Fitting a minibinder to a helical patch on a DUF977 family protein

A binder for this site has to cover small alanines, a leucine and aromatic rings while also accommodating the charged and polar side chains around them. The target is a DUF977 family protein from Enterobacteriaceae, possibly just one domain of it, and the binder was a 71-residue miniprotein. Every structure and every verdict on binding here came from computation, not from experiment.

Target sequence: MEQSLKKRILKYIRIMQPVKLSTLLSDLNIDRESYYAATLFLRQERKIIQAGRFGIFAGDEAYMEWRAKHGRQINNNVP

Starting binder: SPELSPEEQKEIIKRAIRIFKLFLKLNSDKKFSFETLVTSFKDILDILYGEVGQPNQVSEQEIKNIVKEVL

In the starting model, the binder's first helix lay across target E33, A37 and F41, a loop also reached target F41, and the second helix covered target Y36 and L40. Each mutant was made from the best design so far and compared with it.

The first mutant combined L26Y and F32Y. Binder L26, in the first helix, had touched target M1, E2, A37 and A38, while F32, in the binder's loop, had rested on target F41. The pair ranked far worse and could not be placed reliably on the target. Added bulk or buried hydroxyls may have been responsible. The starting design was kept.

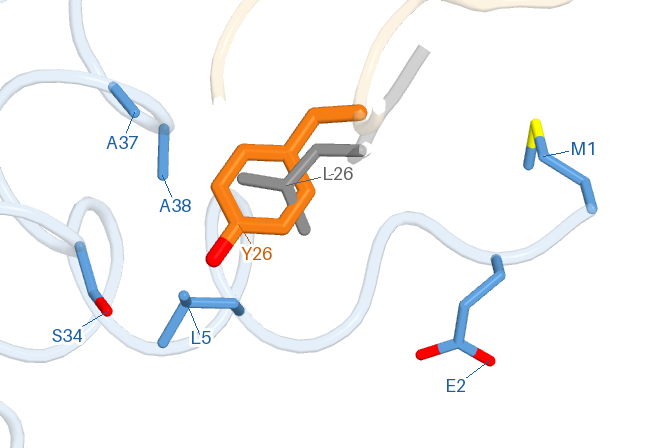
Binder L26Y near target M1, E2, A37 and A38, with the old side chain gray, the new one orange and target residues blue. Only one of the repeated predictions is pictured each time, with dashes for its possible hydrogen bonds; the discussion ignores those that don't recur across predictions.

Next came L22F with L48A. Binder L22, in the first helix, had contacted target S34 and A37, and L48, in the second, had met target Y36. The predicted loss was large, with no dependable bound arrangement, and both were dropped. Phenylalanine may have crowded one contact while alanine left a gap at the other.

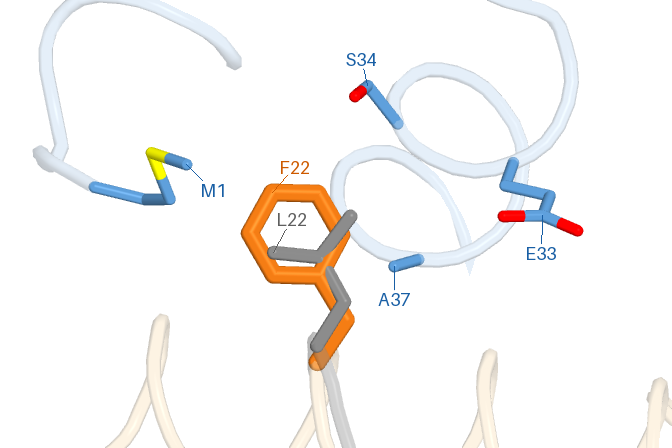
Binder L22F beside target E33, S34 and A37.

L26M changed only the binder leucine that lay against target M1, E2, A37 and A38. This mutant ranked better and became the best design so far. The methionine touched target S34, A37 and A38, suggesting that a flexible, unbranched chain settled more easily over these small residues.

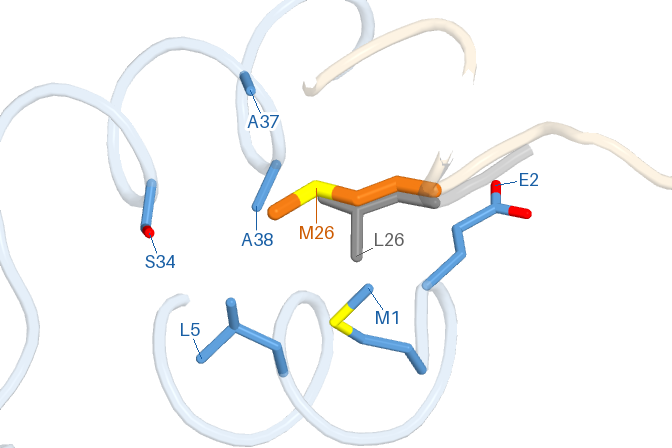
Binder L26M with target M1, E2, S34, A37 and A38.

L22I altered the branching of the binder side chain over target S34 and A37. The ranking was essentially unchanged, so leucine stayed. Isoleucine kept the contact with target A37 and exchanged S34 for E33, apparently an even trade.

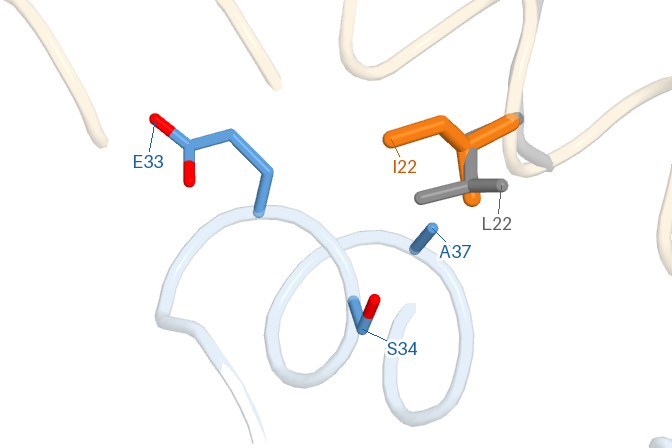
Binder L22I next to target E33, S34 and A37.

M26L and K31N restored leucine where the binder's methionine had covered target S34, A37 and A38, and replaced a loop lysine that had no lasting contact with the target. Together they were predicted to weaken binding greatly, gave no reliable complex and were discarded. Because the loss exceeded the earlier gain from L26M, K31N probably contributed, though the contacts do not explain how.

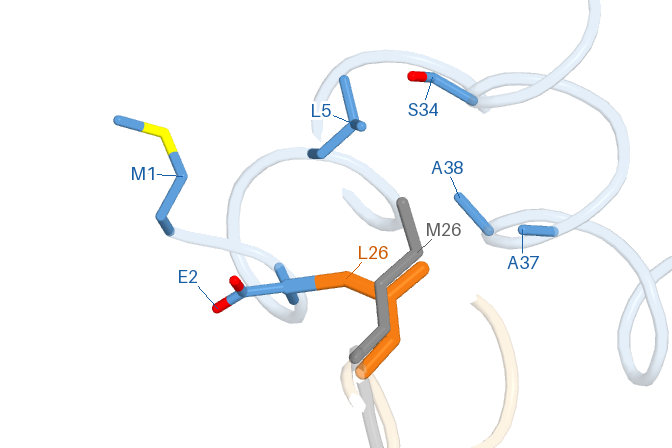
Binder M26L among target E2, S34, A37 and A38.

Another mutant paired L22F with E51D. Binder L22 had sat on target S34 and A37, while E51, in the second helix, had formed a salt bridge with target R32 and both touched and hydrogen-bonded to target Y36. It ranked far worse, its placement was uncertain, and it was set aside. Aspartate keeps the charge but is one carbon shorter, so it may have fallen short of its partners, although the phenylalanine alone could account for the loss.

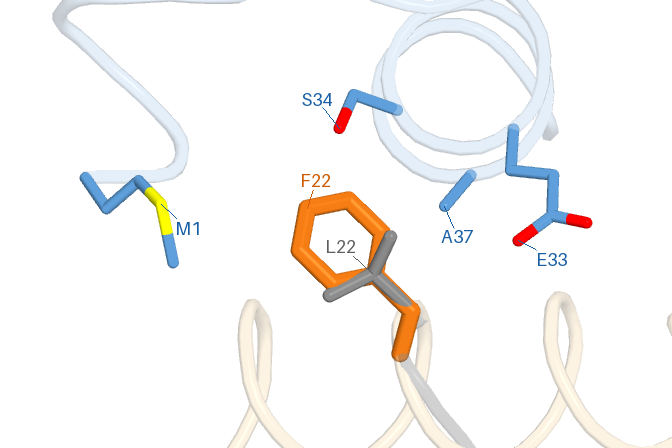
Binder L22F, overlaid on the earlier design's pose, near target E33, S34 and A37.

R18N and L22F both changed the first helix, where R18 had lain against target E33 in a salt bridge and L22 had touched target S34 and A37. A large predicted loss followed, without a trustworthy binding mode, and neither was retained. Asparagine cannot supply the lost charge. Still, every mutant containing L22F had fared badly, which cast suspicion on the ring without isolating its effect.

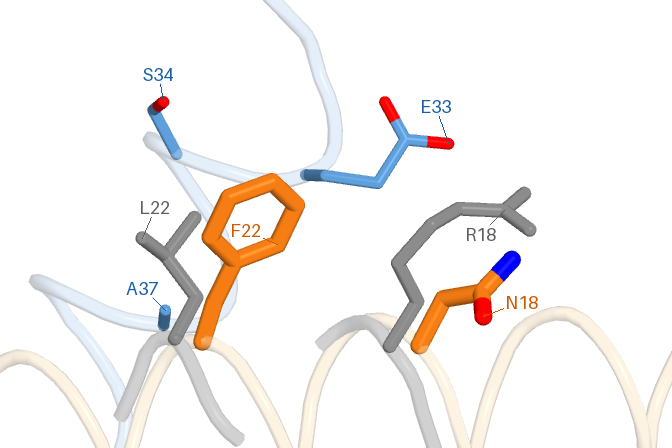
Binder R18N and L22F facing target E33, S34 and A37.

F23W enlarged the first-helix ring that nestled among target A37, L40 and F41. The mutant ranked worse, and phenylalanine remained. Tryptophan reached the same residues, but binder L22 lost its contact with target S34, as though the larger ring had nudged the helix away.

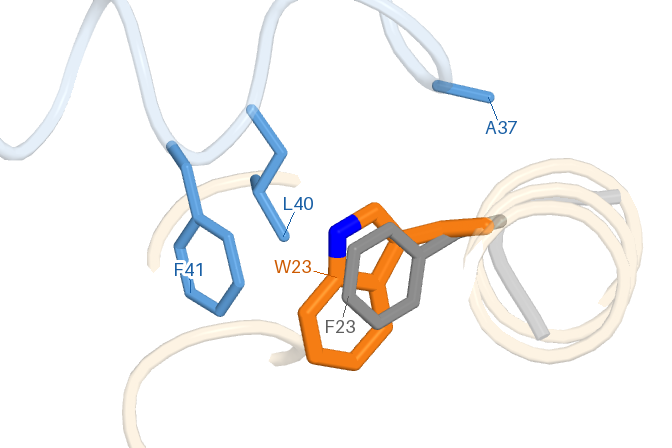
Binder F23W against target A37, L40 and F41.

M26E came with D43S. Binder M26 had covered target S34, A37 and A38, and D43, in the second helix, had made a salt bridge with target R43. Binding was predicted to weaken sharply, no convincing complex emerged, and the pair was dropped. Burying a charge against alanines and giving up a salt bridge are both plausible costs.

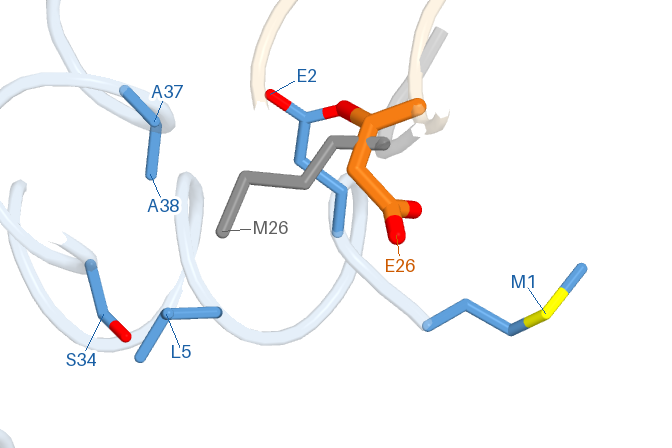
Binder M26E near target E2, S34, A37 and A38.

F23I and K30R replaced the binder ring lying on target A37, L40 and F41 and a loop lysine with no persistent target partner. This mutant ranked far worse and was rejected, its position on the target unresolved. Isoleucine may have filled the ring's space poorly, but an effect of the loop replacement could not be excluded.

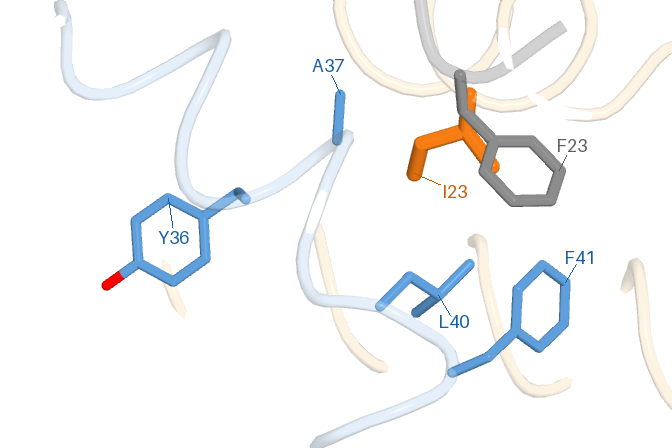
Binder F23I with target Y36, A37, L40 and F41.

L22M was combined with N27T in the first helix. Binder L22 had met target S34 and A37, whereas N27 had not consistently touched the target. The result was a large predicted loss with no well-defined complex, so neither was kept. The contacts offer no clear explanation, though the branched threonine might have disturbed the helix.

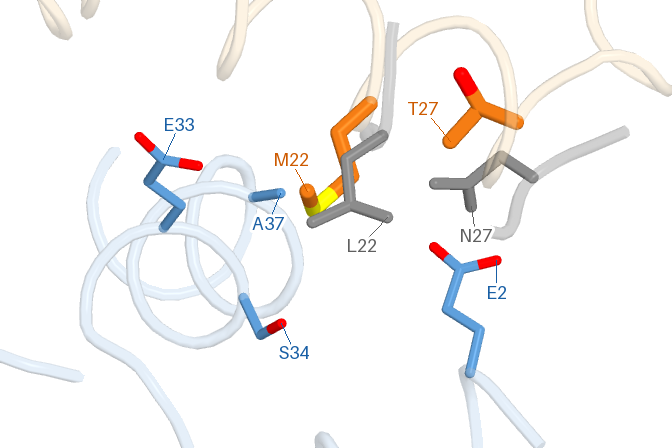
Binder L22M and N27T beside target E2, E33, S34 and A37.

S40N and I47A changed the second helix, where S40 had touched target L40 and I47 by then lay against target Y36 and R43. The pair brought a predicted gain and was carried forward. Binder N40 kept the contact with target L40 and added a hydrogen bond to target Q44, while A47 touched only target Y36. Elsewhere, binder R15 came against target R32 and gained a salt bridge with target E33. The amide's longer reach, a closer fit allowed by alanine, or both may have helped.

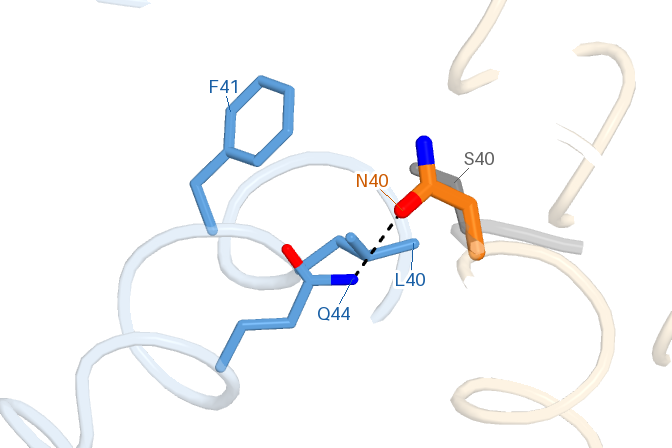
Binder S40N near target L40, F41 and Q44.

I44M and A47V then altered the second-helix residues resting on target L40 and Y36, respectively. The mutant ranked far worse, had no reliable placement and was abandoned. A longer chain at one position or renewed branching at the other may have spoiled a close fit.

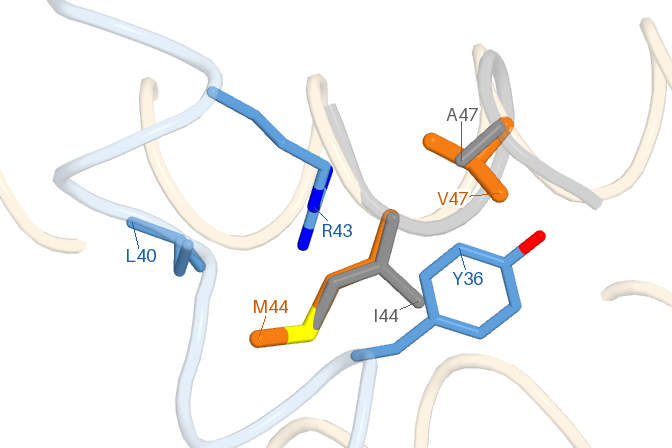
Binder I44M and A47V opposite target Y36, L40 and R43.

F23W was also tried with L48I. Binder F23 had contacted target A37, L40 and F41, and L48 had leaned on target Y36. The predicted loss was large, and the best design so far stood. Both new side chains kept those partners, but binder I44 parted from target L40. As with F23W alone, a contact elsewhere disappeared, consistent with tryptophan acting as a wedge; L48I may have added to the cost.

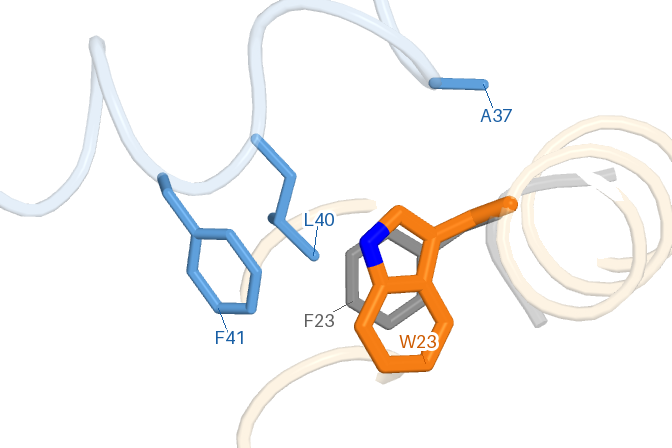
Binder F23W alongside target A37, L40 and F41.

L48F put an aromatic ring in place of the binder leucine touching target Y36. On its own, it was predicted to weaken binding greatly, and leucine was kept. No dependable complex was modelled. Aromatic rings can stack favorably, but there was probably too little room here.

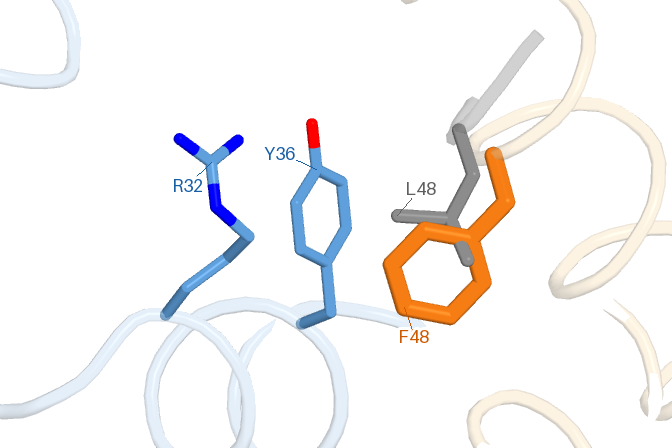
Binder L48F near target R32 and Y36.

R15M and L22I were introduced together in the first helix. Binder R15 had touched target R32 and E33, forming a salt bridge with the glutamate but holding its positive charge close to the arginine's. Binder L22 had contacted target S34 and A37. The mutant ranked better and became the best design so far. M15 still lay against target R32 and E33, and I22 met target E33 and A37. Since L22I alone had made little difference in an earlier design, relief of charge repulsion by R15M is the likelier explanation, even at the price of a salt bridge.

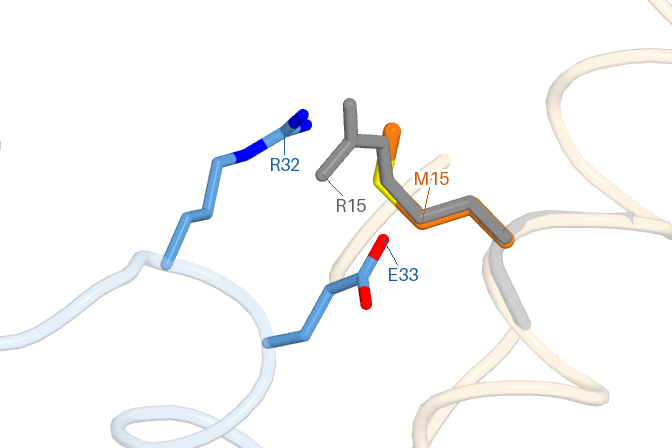
Binder R15M beside target R32 and E33.

L48K and E51Y replaced binder residues that had both touched target Y36, with E51 also hydrogen-bonding to it and pairing with target R32. They produced a large predicted loss, left the binding mode uncertain and were discarded. Adding a positive charge near target R32 while removing its acidic partner was probably unfavorable.

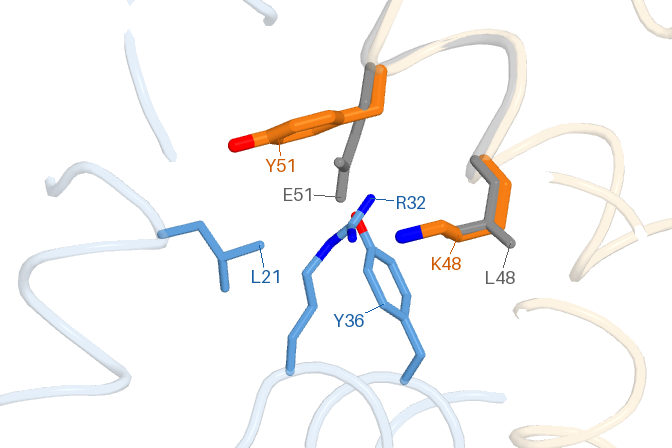
Binder L48K and E51Y, overlaid on the earlier design's pose, with target L21, R32 and Y36.

N40K substituted lysine for the binder asparagine that touched target L40 and hydrogen-bonded to target Q44. It ranked far worse and could not be positioned with confidence, so asparagine stayed. A long, charged chain may have been hard to accommodate beside the target's leucine.

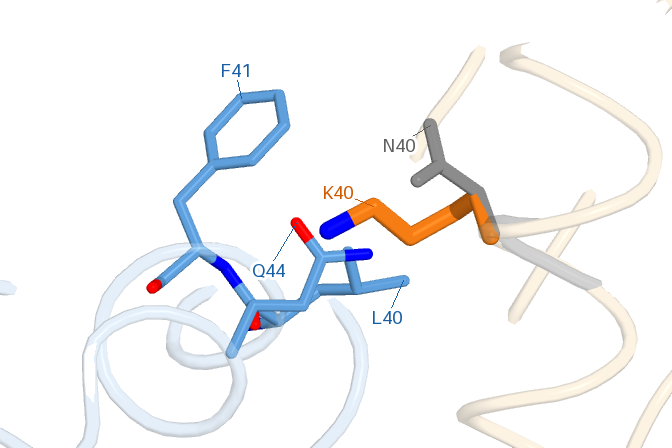
Binder N40K, overlaid on the earlier design's pose, near target L40, F41 and Q44.

N40A trimmed that same asparagine, the partner of target L40 and Q44, to a methyl group. This mutant ranked worse and was not kept. Alanine still touched target L40 but made no hydrogen bond to Q44, supporting the idea that this bond contributed to the earlier predicted gain.

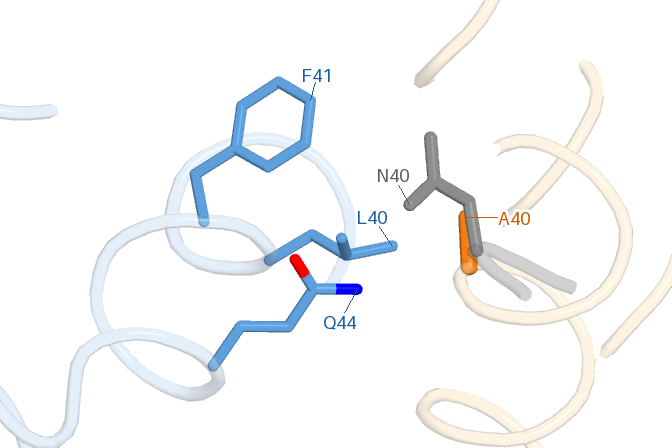
Binder N40A with target L40, F41 and Q44.

The best design overall carried R15M, L22I, L26M, S40N and I47A. It ranked far better than the start, and its interface was predicted with confidence. In that model, binder M26 touched target E2, A37 and A38, and binder D43 hydrogen-bonded to target Q44 in place of its original salt bridge with R43.

Final binder: SPELSPEEQKEIIKMAIRIFKIFLKMNSDKKFSFETLVTNFKDILDALYGEVGQPNQVSEQEIKNIVKEVL

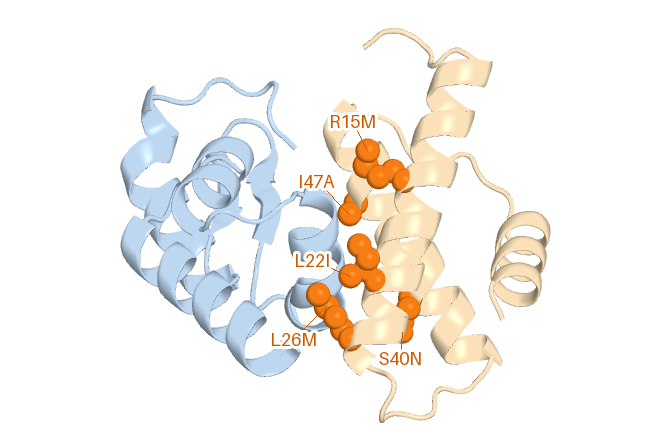
The whole final complex, with the target pale blue, the binder pale orange and side chains that differ from the start shown as orange spheres.

For this target, the predictions favor a hydrophobic center of carefully sized side chains. On the binder's first helix, that means I19 and a leucine or isoleucine at 22 over target A37, phenylalanine at 23 against target L40 and F41, and a flexible methionine at 26 over target A37 and A38. Binder F32, I44 and L48 complete the cover of target F41, L40 and Y36, respectively. A small alanine fits at binder position 47, although its own contribution was never isolated.

Around that center, the predictions favor an uncharged methionine at binder position 15 beside target R32 and an asparagine at 40 that can hydrogen-bond to target Q44. The best design also kept binder R18 paired with target E33, D43 with target Q44, and E51 with target R32 and Y36, though these were only ever replaced alongside other residues. The clearest things to avoid are larger aromatic side chains at binder positions 23 and 48 and lysine at 40. Paired replacements also argue, less directly, against rings at 22 and 26 and against charges at 26 and 48.